Mutations in a nanobody designed against excinuclease ABC subunit C

The target is excinuclease ABC subunit C, or a domain of it: MPIQKKWSDFTKYRVSQEDDYYGVYELANSNGDILYIGEGRVRSRLLSHFPQGSDPTPGVSYYRVEYTYSKDRSVSRQNALLAEYKRRHGKLPKYNQKSRS

The starting nanobody, numbered sequentially along its chain: QVQLVESGGGSVQAGGSLRLSCAASGKTFIIETMGWFRQAPGKEREGVAALVTRGGSTYYADSVKGRFTVSLDNAKNTVYLQMNSLKPEDTALYYCAASKLWMDDPLDEKYFNYWGQGTQVTVSA

Here is the predicted structure of the unmutated complex.
Amino acid sequence: MPIQKKWSDFTKYRVSQEDDYYGVYELANSNGDILYIGEGRVRSRLLSHFPQGSDPTPGVSYYRVEYTYSKDRSVSRQNALLAEYKRRHGKLPKYNQKSRS
Amino acid sequence: QVQLVESGGGSVQAGGSLRLSCAASGKTFIIETMGWFRQAPGKEREGVAALVTRGGSTYYADSVKGRFTVSLDNAKNTVYLQMNSLKPEDTALYYCAASKLWMDDPLDEKYFNYWGQGTQVTVSA
């Protein structure tokens, strides 16, 4: 099941209004294609994905969030989202694909 | 892919009414929002009305509230724009648009992935 929430514009203003509790989030490009599925403290993690952040992620236009209020639930929920995405698309989202070499 | 075809444009005197239609075809199940935009010559395209398919929430530009009504016939994959009390200022090329995004305030063209060719509405004084 994807996150069942409305998309928000990926701007520092909007992200600054989020809570910093544990949750999962999806990042999408301007066409609504999911680029990354993440977990963690939501506001901190979302801020890290801007170009000036510690984990910059090019091409993101929208995000959506589901709060879990628990690190363990965030990890489990992220894994479920990734598994569902892979089942439907045959591969992980673009920025969840990591080099292993 | 989604294809959109508008119809129902035309000429009318001020105070008159027109009903625009927009038939959607293709992968219509991915559509979360349908919208109407308009562009007068020499001006930027602006949002007129939108309808979110889940729950049926509607949104209108302030300039058309109370005069225009957007509605959806799910069985025909067709969105309508009923335009009453038309004014010369409503003269424009009207576009149907569709979005895969469920957004909170959808009257911004950047949210829309699919666009029709447009249908002309002309309102004479």

All structures and binding outcomes here are computed predictions rather than measurements.

The first mutant changes the nanobody's tyrosine 111 to arginine in CDR3, where the tyrosine hydrogen-bonds to target Asp9 and packs against target Tyr62. Computed binding goes up, and this mutant becomes the baseline. Arg111 hydrogen-bonds to Tyr62, and nanobody Glu32 gains a hydrogen bond to target Trp7. Either new bond may contribute.

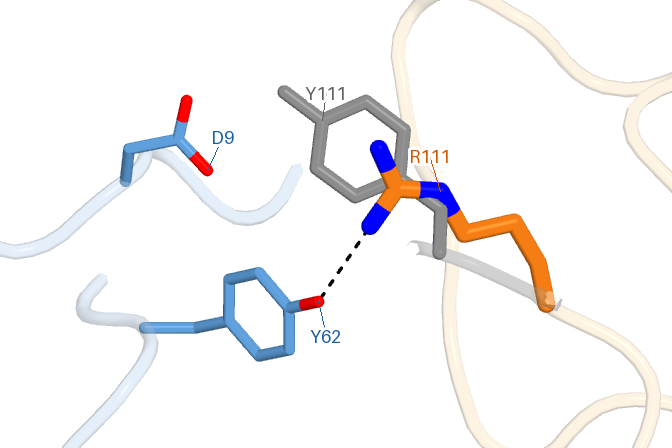
Tyrosine 111 to arginine near target Asp9 and Tyr62, with the old side chain gray, the new one orange and target residues blue. Each close-up shows one of several predicted models, with close polar atoms joined by dashes; a bond that most other predictions lack is treated as absent in the text.

In CDR2, tyrosine 59 to tryptophan replaces a residue that only grazes target Lys6. Computed binding holds level, so the baseline stays. The larger ring finds no steady contact, suggesting a peripheral position.

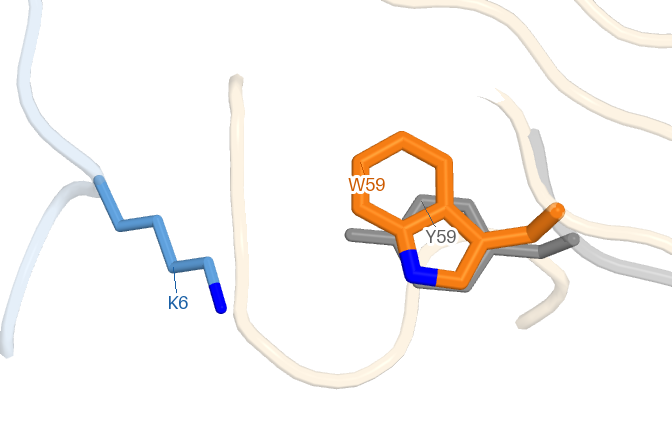
Tyrosine 59 to tryptophan near target Lys6.

Aspartate 105 to asparagine removes a CDR3 charge that has no lasting target contact. Computed binding is essentially unchanged, and the mutation is not kept. Asn105 also stays clear of the target, although nanobody Arg54 now packs against target Gln4.

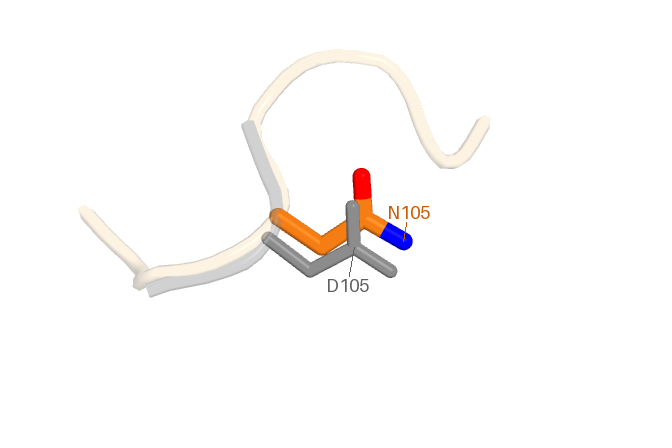
Aspartate 105 to asparagine, with no target residue close enough to draw.

One mutant combines phenylalanine 29 to isoleucine, isoleucine 30 to leucine and aspartate 104 to glutamate. In CDR1, Phe29 rests against target Arg88 and His89, and Ile30 brushes His89; in CDR3, Asp104 forms a salt bridge with target Lys6. Computed binding goes down. Glu104 keeps the bridge and Leu30 reaches target Pro2 and Arg88, but Ile29 loses contact and nanobody Glu32 loses its bond to target Trp7. These losses may outweigh the gains, though no mutation is isolated.

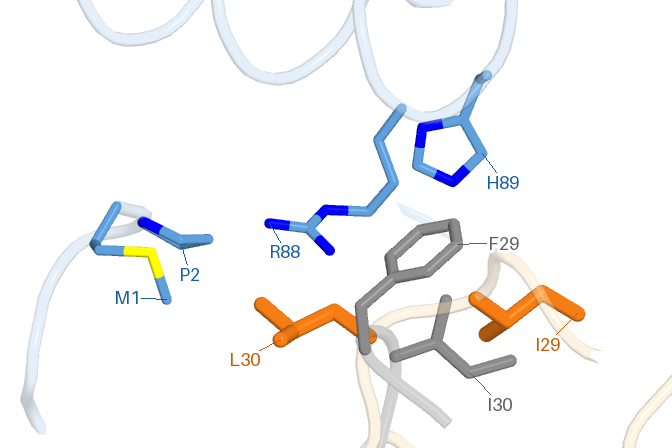
Isoleucine 30 to leucine and phenylalanine 29 to isoleucine near target Pro2, Arg88 and His89.

Tryptophan 102 to valine alters a CDR3 residue that lies against target Lys5 and Lys6 and makes a backbone-to-backbone hydrogen bond with target Trp7. Computed binding goes down sharply, and the complex cannot be modelled with confidence. Valine probably cannot cover the lysines' long aliphatic stems as the broad indole does.

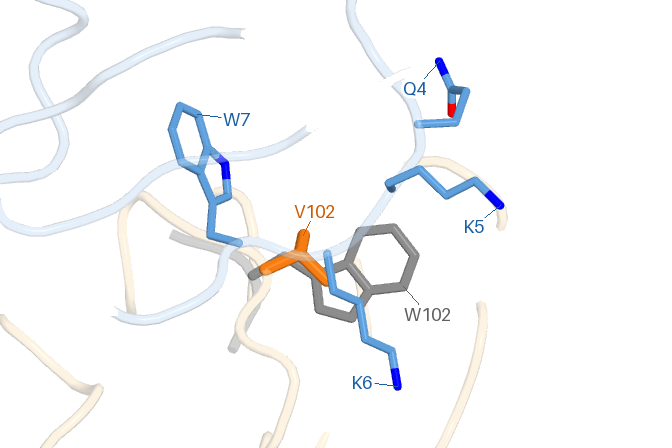
Tryptophan 102 to valine near target Gln4, Lys5, Lys6 and Trp7.

Phenylalanine 29 to threonine, leucine 101 to isoleucine and arginine 111 to lysine come together. On the target, Phe29 contacts Arg88 and His89, Leu101 packs against Trp7, Gly32 and Tyr62, and Arg111 bonds to Tyr62. The result is a large drop in computed binding. No reliable pose emerges, and with three contact residues changed, the cause cannot be assigned.

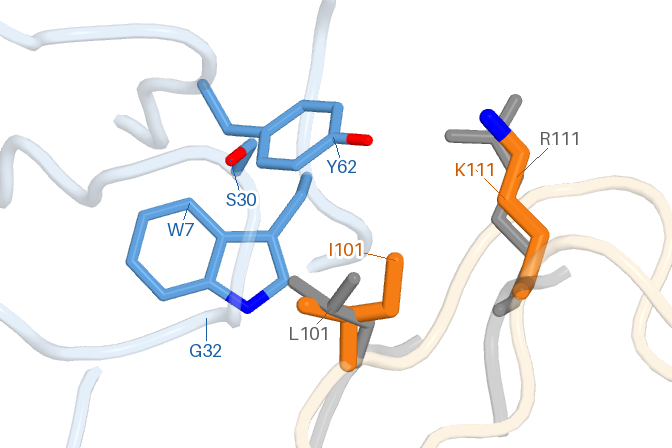
Leucine 101 to isoleucine and arginine 111 to lysine near target Trp7, Ser30, Gly32 and Tyr62.

Asparagine 113 to leucine replaces a CDR3 amide that hydrogen-bonds to the backbone of target Asn31. Computed binding goes down. Leucine packs against Asn31, but its side chain cannot hydrogen-bond, which likely leaves that backbone without a needed polar partner.

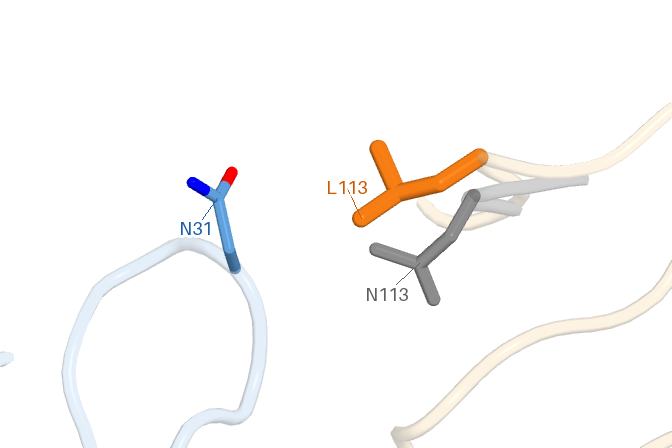
Asparagine 113 to leucine near target Asn31.

Arginine 54 to phenylalanine changes a CDR2 residue that touches target Pro2 and lies near the like charge of target Arg88. Computed binding goes up, making this the new baseline. Phe54 packs against target Gln4, and the gain plausibly comes from removing repulsion while keeping a large packing surface.

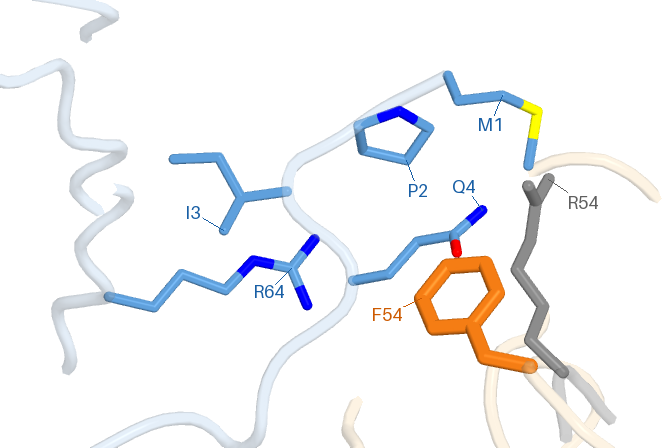
Arginine 54 to phenylalanine near target Pro2, Gln4 and Arg64.

Another mutant carries phenylalanine 54 to tyrosine, methionine 103 to glycine and proline 106 to aspartate. Phe54 contacts target Gln4, Met103 in CDR3 lies against target Trp7 and Tyr62, and Pro106 has no steady partner. Here computed binding goes far down. Tyr54 packs against target Met1 and Gln4 and Asp106 stays clear, but Gly103 only skims target Lys6 and Trp7, and nanobody Arg111 loses its bond to Tyr62. Lost methionine packing is a plausible cause, as is loop flexibility from adding glycine and removing proline.

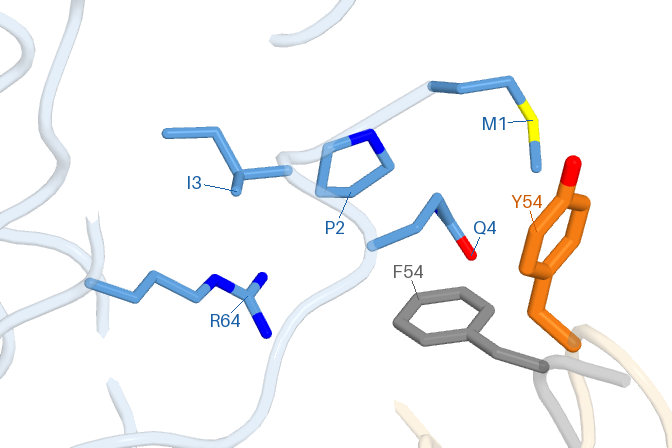
Phenylalanine 54 to tyrosine near target Met1, Pro2 and Gln4.

Aspartate 104 to tyrosine changes the salt-bridge partner of target Lys6. Computed binding goes down. The neutral ring makes only glancing contact with the lysine, so the lost charge pair is the likely reason.

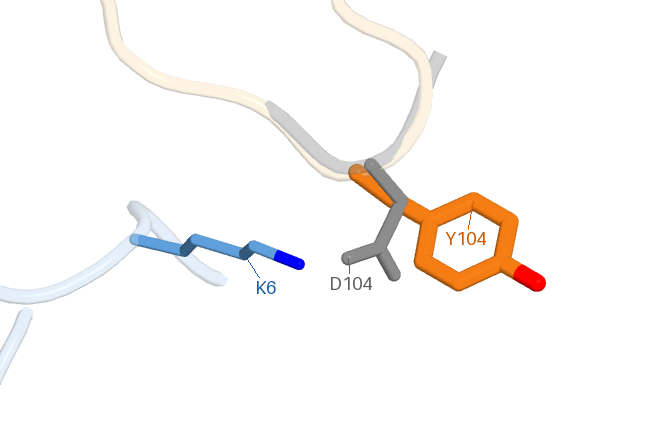
Aspartate 104 to tyrosine near target Lys6.

Lysine 100 to glutamine affects a CDR3 residue with three target partners: a hydrogen bond to the Asn31 backbone, packing against Gly32 and a salt bridge with Asp33. With this mutation, computed binding goes down. Gln100 keeps all three partners, but the bridge becomes a hydrogen bond, suggesting that the charge matters. Nanobody Asn113 also loses its bond to target Asn31, and nanobody Phe29 leaves target Arg88 and His89 as its neighbors Thr28 and Ile30 make contact.

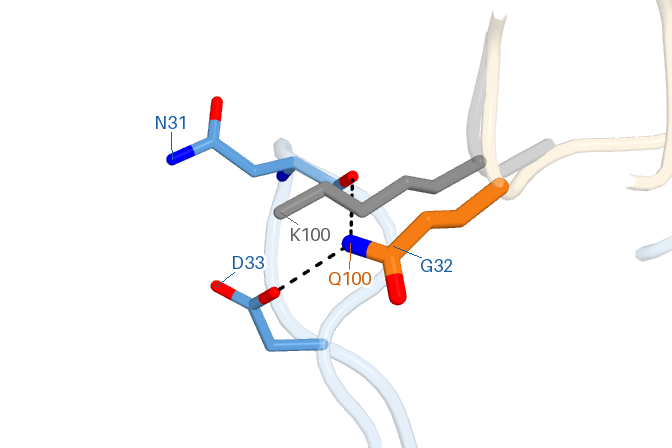
Lysine 100 to glutamine near target Asn31, Gly32 and Asp33.

Phenylalanine 29 to arginine, glutamate 32 to leucine and phenylalanine 54 to serine are made together. The two rings contact target Arg88 and His89, and target Gln4, respectively, while Glu32 in CDR1 bonds to target Trp7 and forms a salt bridge with target Arg64. Computed binding goes down steeply, leaving no dependable pose. Losing both rings and a charge pair, or adding a positive charge near Arg88, could each contribute.

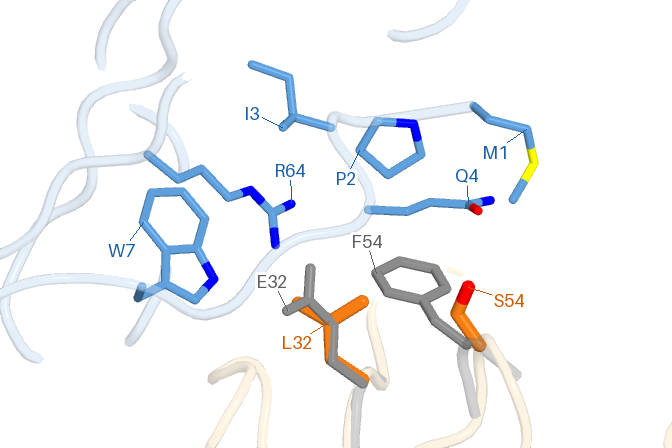
Phenylalanine 54 to serine and glutamate 32 to leucine, laid onto the baseline pose, near target Gln4, Trp7 and Arg64.

Phenylalanine 29 to glutamine alters only the ring lying against target Arg88 and His89. Computed binding goes down. Gln29 packs against Arg88 and hydrogen-bonds to it through its own backbone, but loses His89, and nanobody Lys100 no longer packs against target Gly32. An aromatic face appears better suited to spanning these two helix residues.

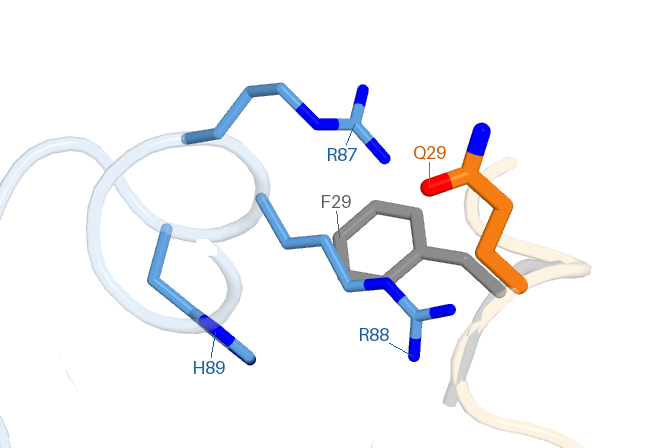
Phenylalanine 29 to glutamine near target Arg87, Arg88 and His89.

Isoleucine 31 to leucine in CDR1 and glycine 55 to aspartate in CDR2 accompany the reversion of arginine 111 to tyrosine. Only Arg111 has a steady contact, its hydrogen bond to target Tyr62. Computed binding goes up, and all three mutations enter the baseline. Leu31 and Asp55 make no lasting contact, Tyr111 just brushes Tyr62, and nanobody Trp102 gains packing against target Gln4. The contacts do not clearly explain the gain, but arginine at 111 is evidently dispensable here.

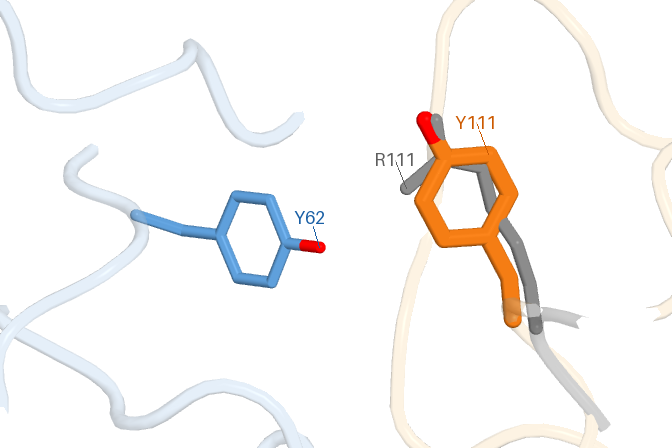
Arginine 111 to tyrosine near target Tyr62.

Phenylalanine 54 to serine, on its own, replaces a ring now resting against target Pro2 and Gln4. Computed binding goes down by a wide margin, with no confidently placed complex. Serine is probably too small to cover this patch, so removing the original positive charge is not enough.

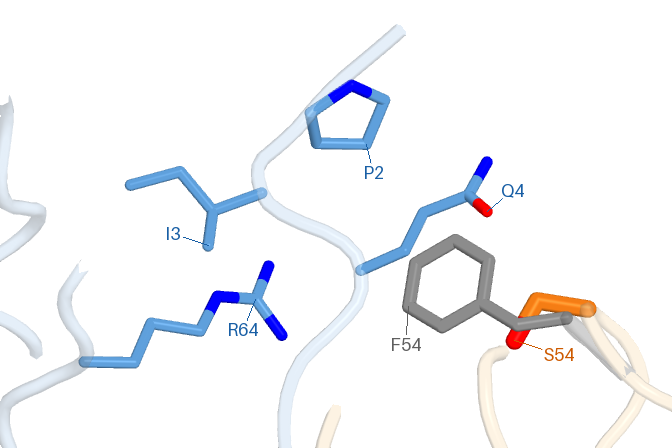
Phenylalanine 54 to serine, laid onto the baseline pose, near target Pro2, Ile3, Gln4 and Arg64.

Phenylalanine 29 to tyrosine, tryptophan 102 to phenylalanine and methionine 103 to glycine form one mutant. On the target, Phe29 touches Arg88 and His89, Trp102 covers Gln4 through Lys6 and bonds to Trp7, and Met103 contacts Trp7 and Tyr62. Computed binding goes down heavily. Tyr29 keeps its packing and adds a bond to the Arg88 backbone, but Phe102 retains only Lys6 and the Trp7 bond, and Gly103 makes little contact. Nanobody Asp104 loses its salt bridge, and Phe54 leaves target Pro2. The smaller CDR3 side chains are the likelier cause, though their effects cannot be separated.

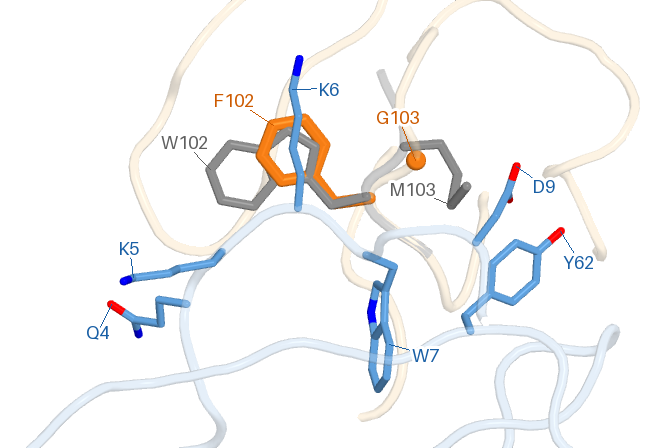
Tryptophan 102 to phenylalanine and methionine 103 to glycine near target Gln4, Lys5, Lys6, Trp7 and Tyr62.

Tyrosine 59 to phenylalanine removes the hydroxyl from the residue grazing target Lys6. Computed binding hardly moves, and the baseline stands. Phe59 has no steady contact, again suggesting a minor role.

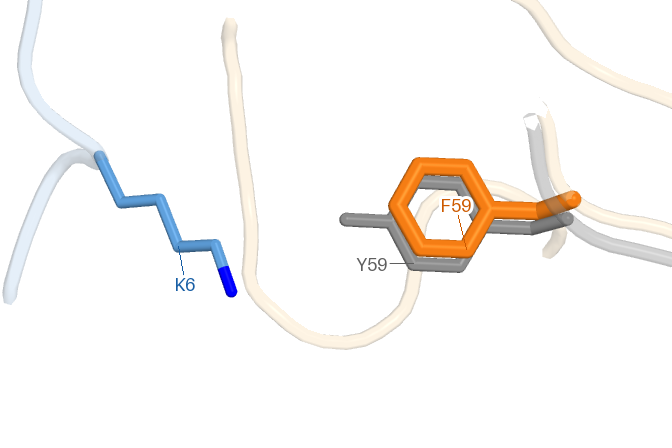
Tyrosine 59 to phenylalanine near target Lys6.

The best design differs from the start at Leu31, Phe54 and Asp55, and has a confidently predicted interface and far higher computed binding: QVQLVESGGGSVQAGGSLRLSCAASGKTFILETMGWFRQAPGKEREGVAALVTFDGSTYYADSVKGRFTVSLDNAKNTVYLQMNSLKPEDTALYYCAASKLWMDDPLDEKYFNYWGQGTQVTVSA

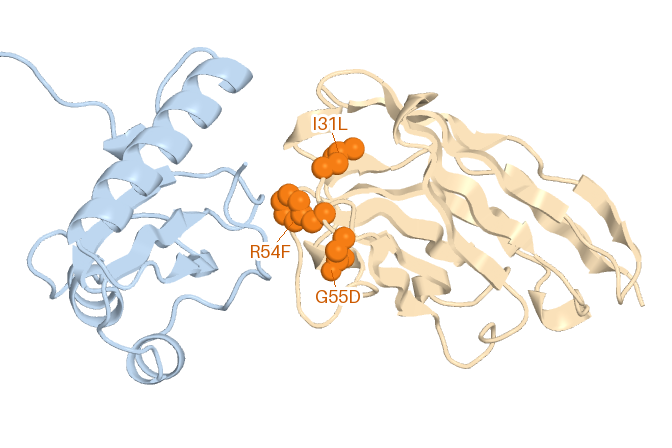
The final complex, with the target pale blue, the nanobody pale orange and side chains that differ from the start as orange spheres.

The predictions favor large hydrophobic side chains along the target's N-terminal stretch: nanobody Phe54 against Pro2 and Gln4, and Trp102 across Gln4, Lys5 and Lys6, with its backbone bonded to Trp7. Nanobody Leu101 and Met103 cover target Trp7 and Tyr62, although neither is tested alone, and Phe29 supplies a ring for target Arg88 and His89.

They also favor matched polar partners: nanobody Lys100 for target Asp33, Asp104 for target Lys6, and Asn113 for the backbone of target Asn31. Nanobody Glu32 pairs with target Arg64 and Trp7, but it too is changed only in combination. Positions 59 and 105 tolerate the mutations tried, and the preference at 111 may depend on context. The predictions argue against shrinking the side chains at 54 or 102, losing the ring at 29, neutralizing 100 or 104, making 113 nonpolar, or placing a positive charge at 54 near target Arg88.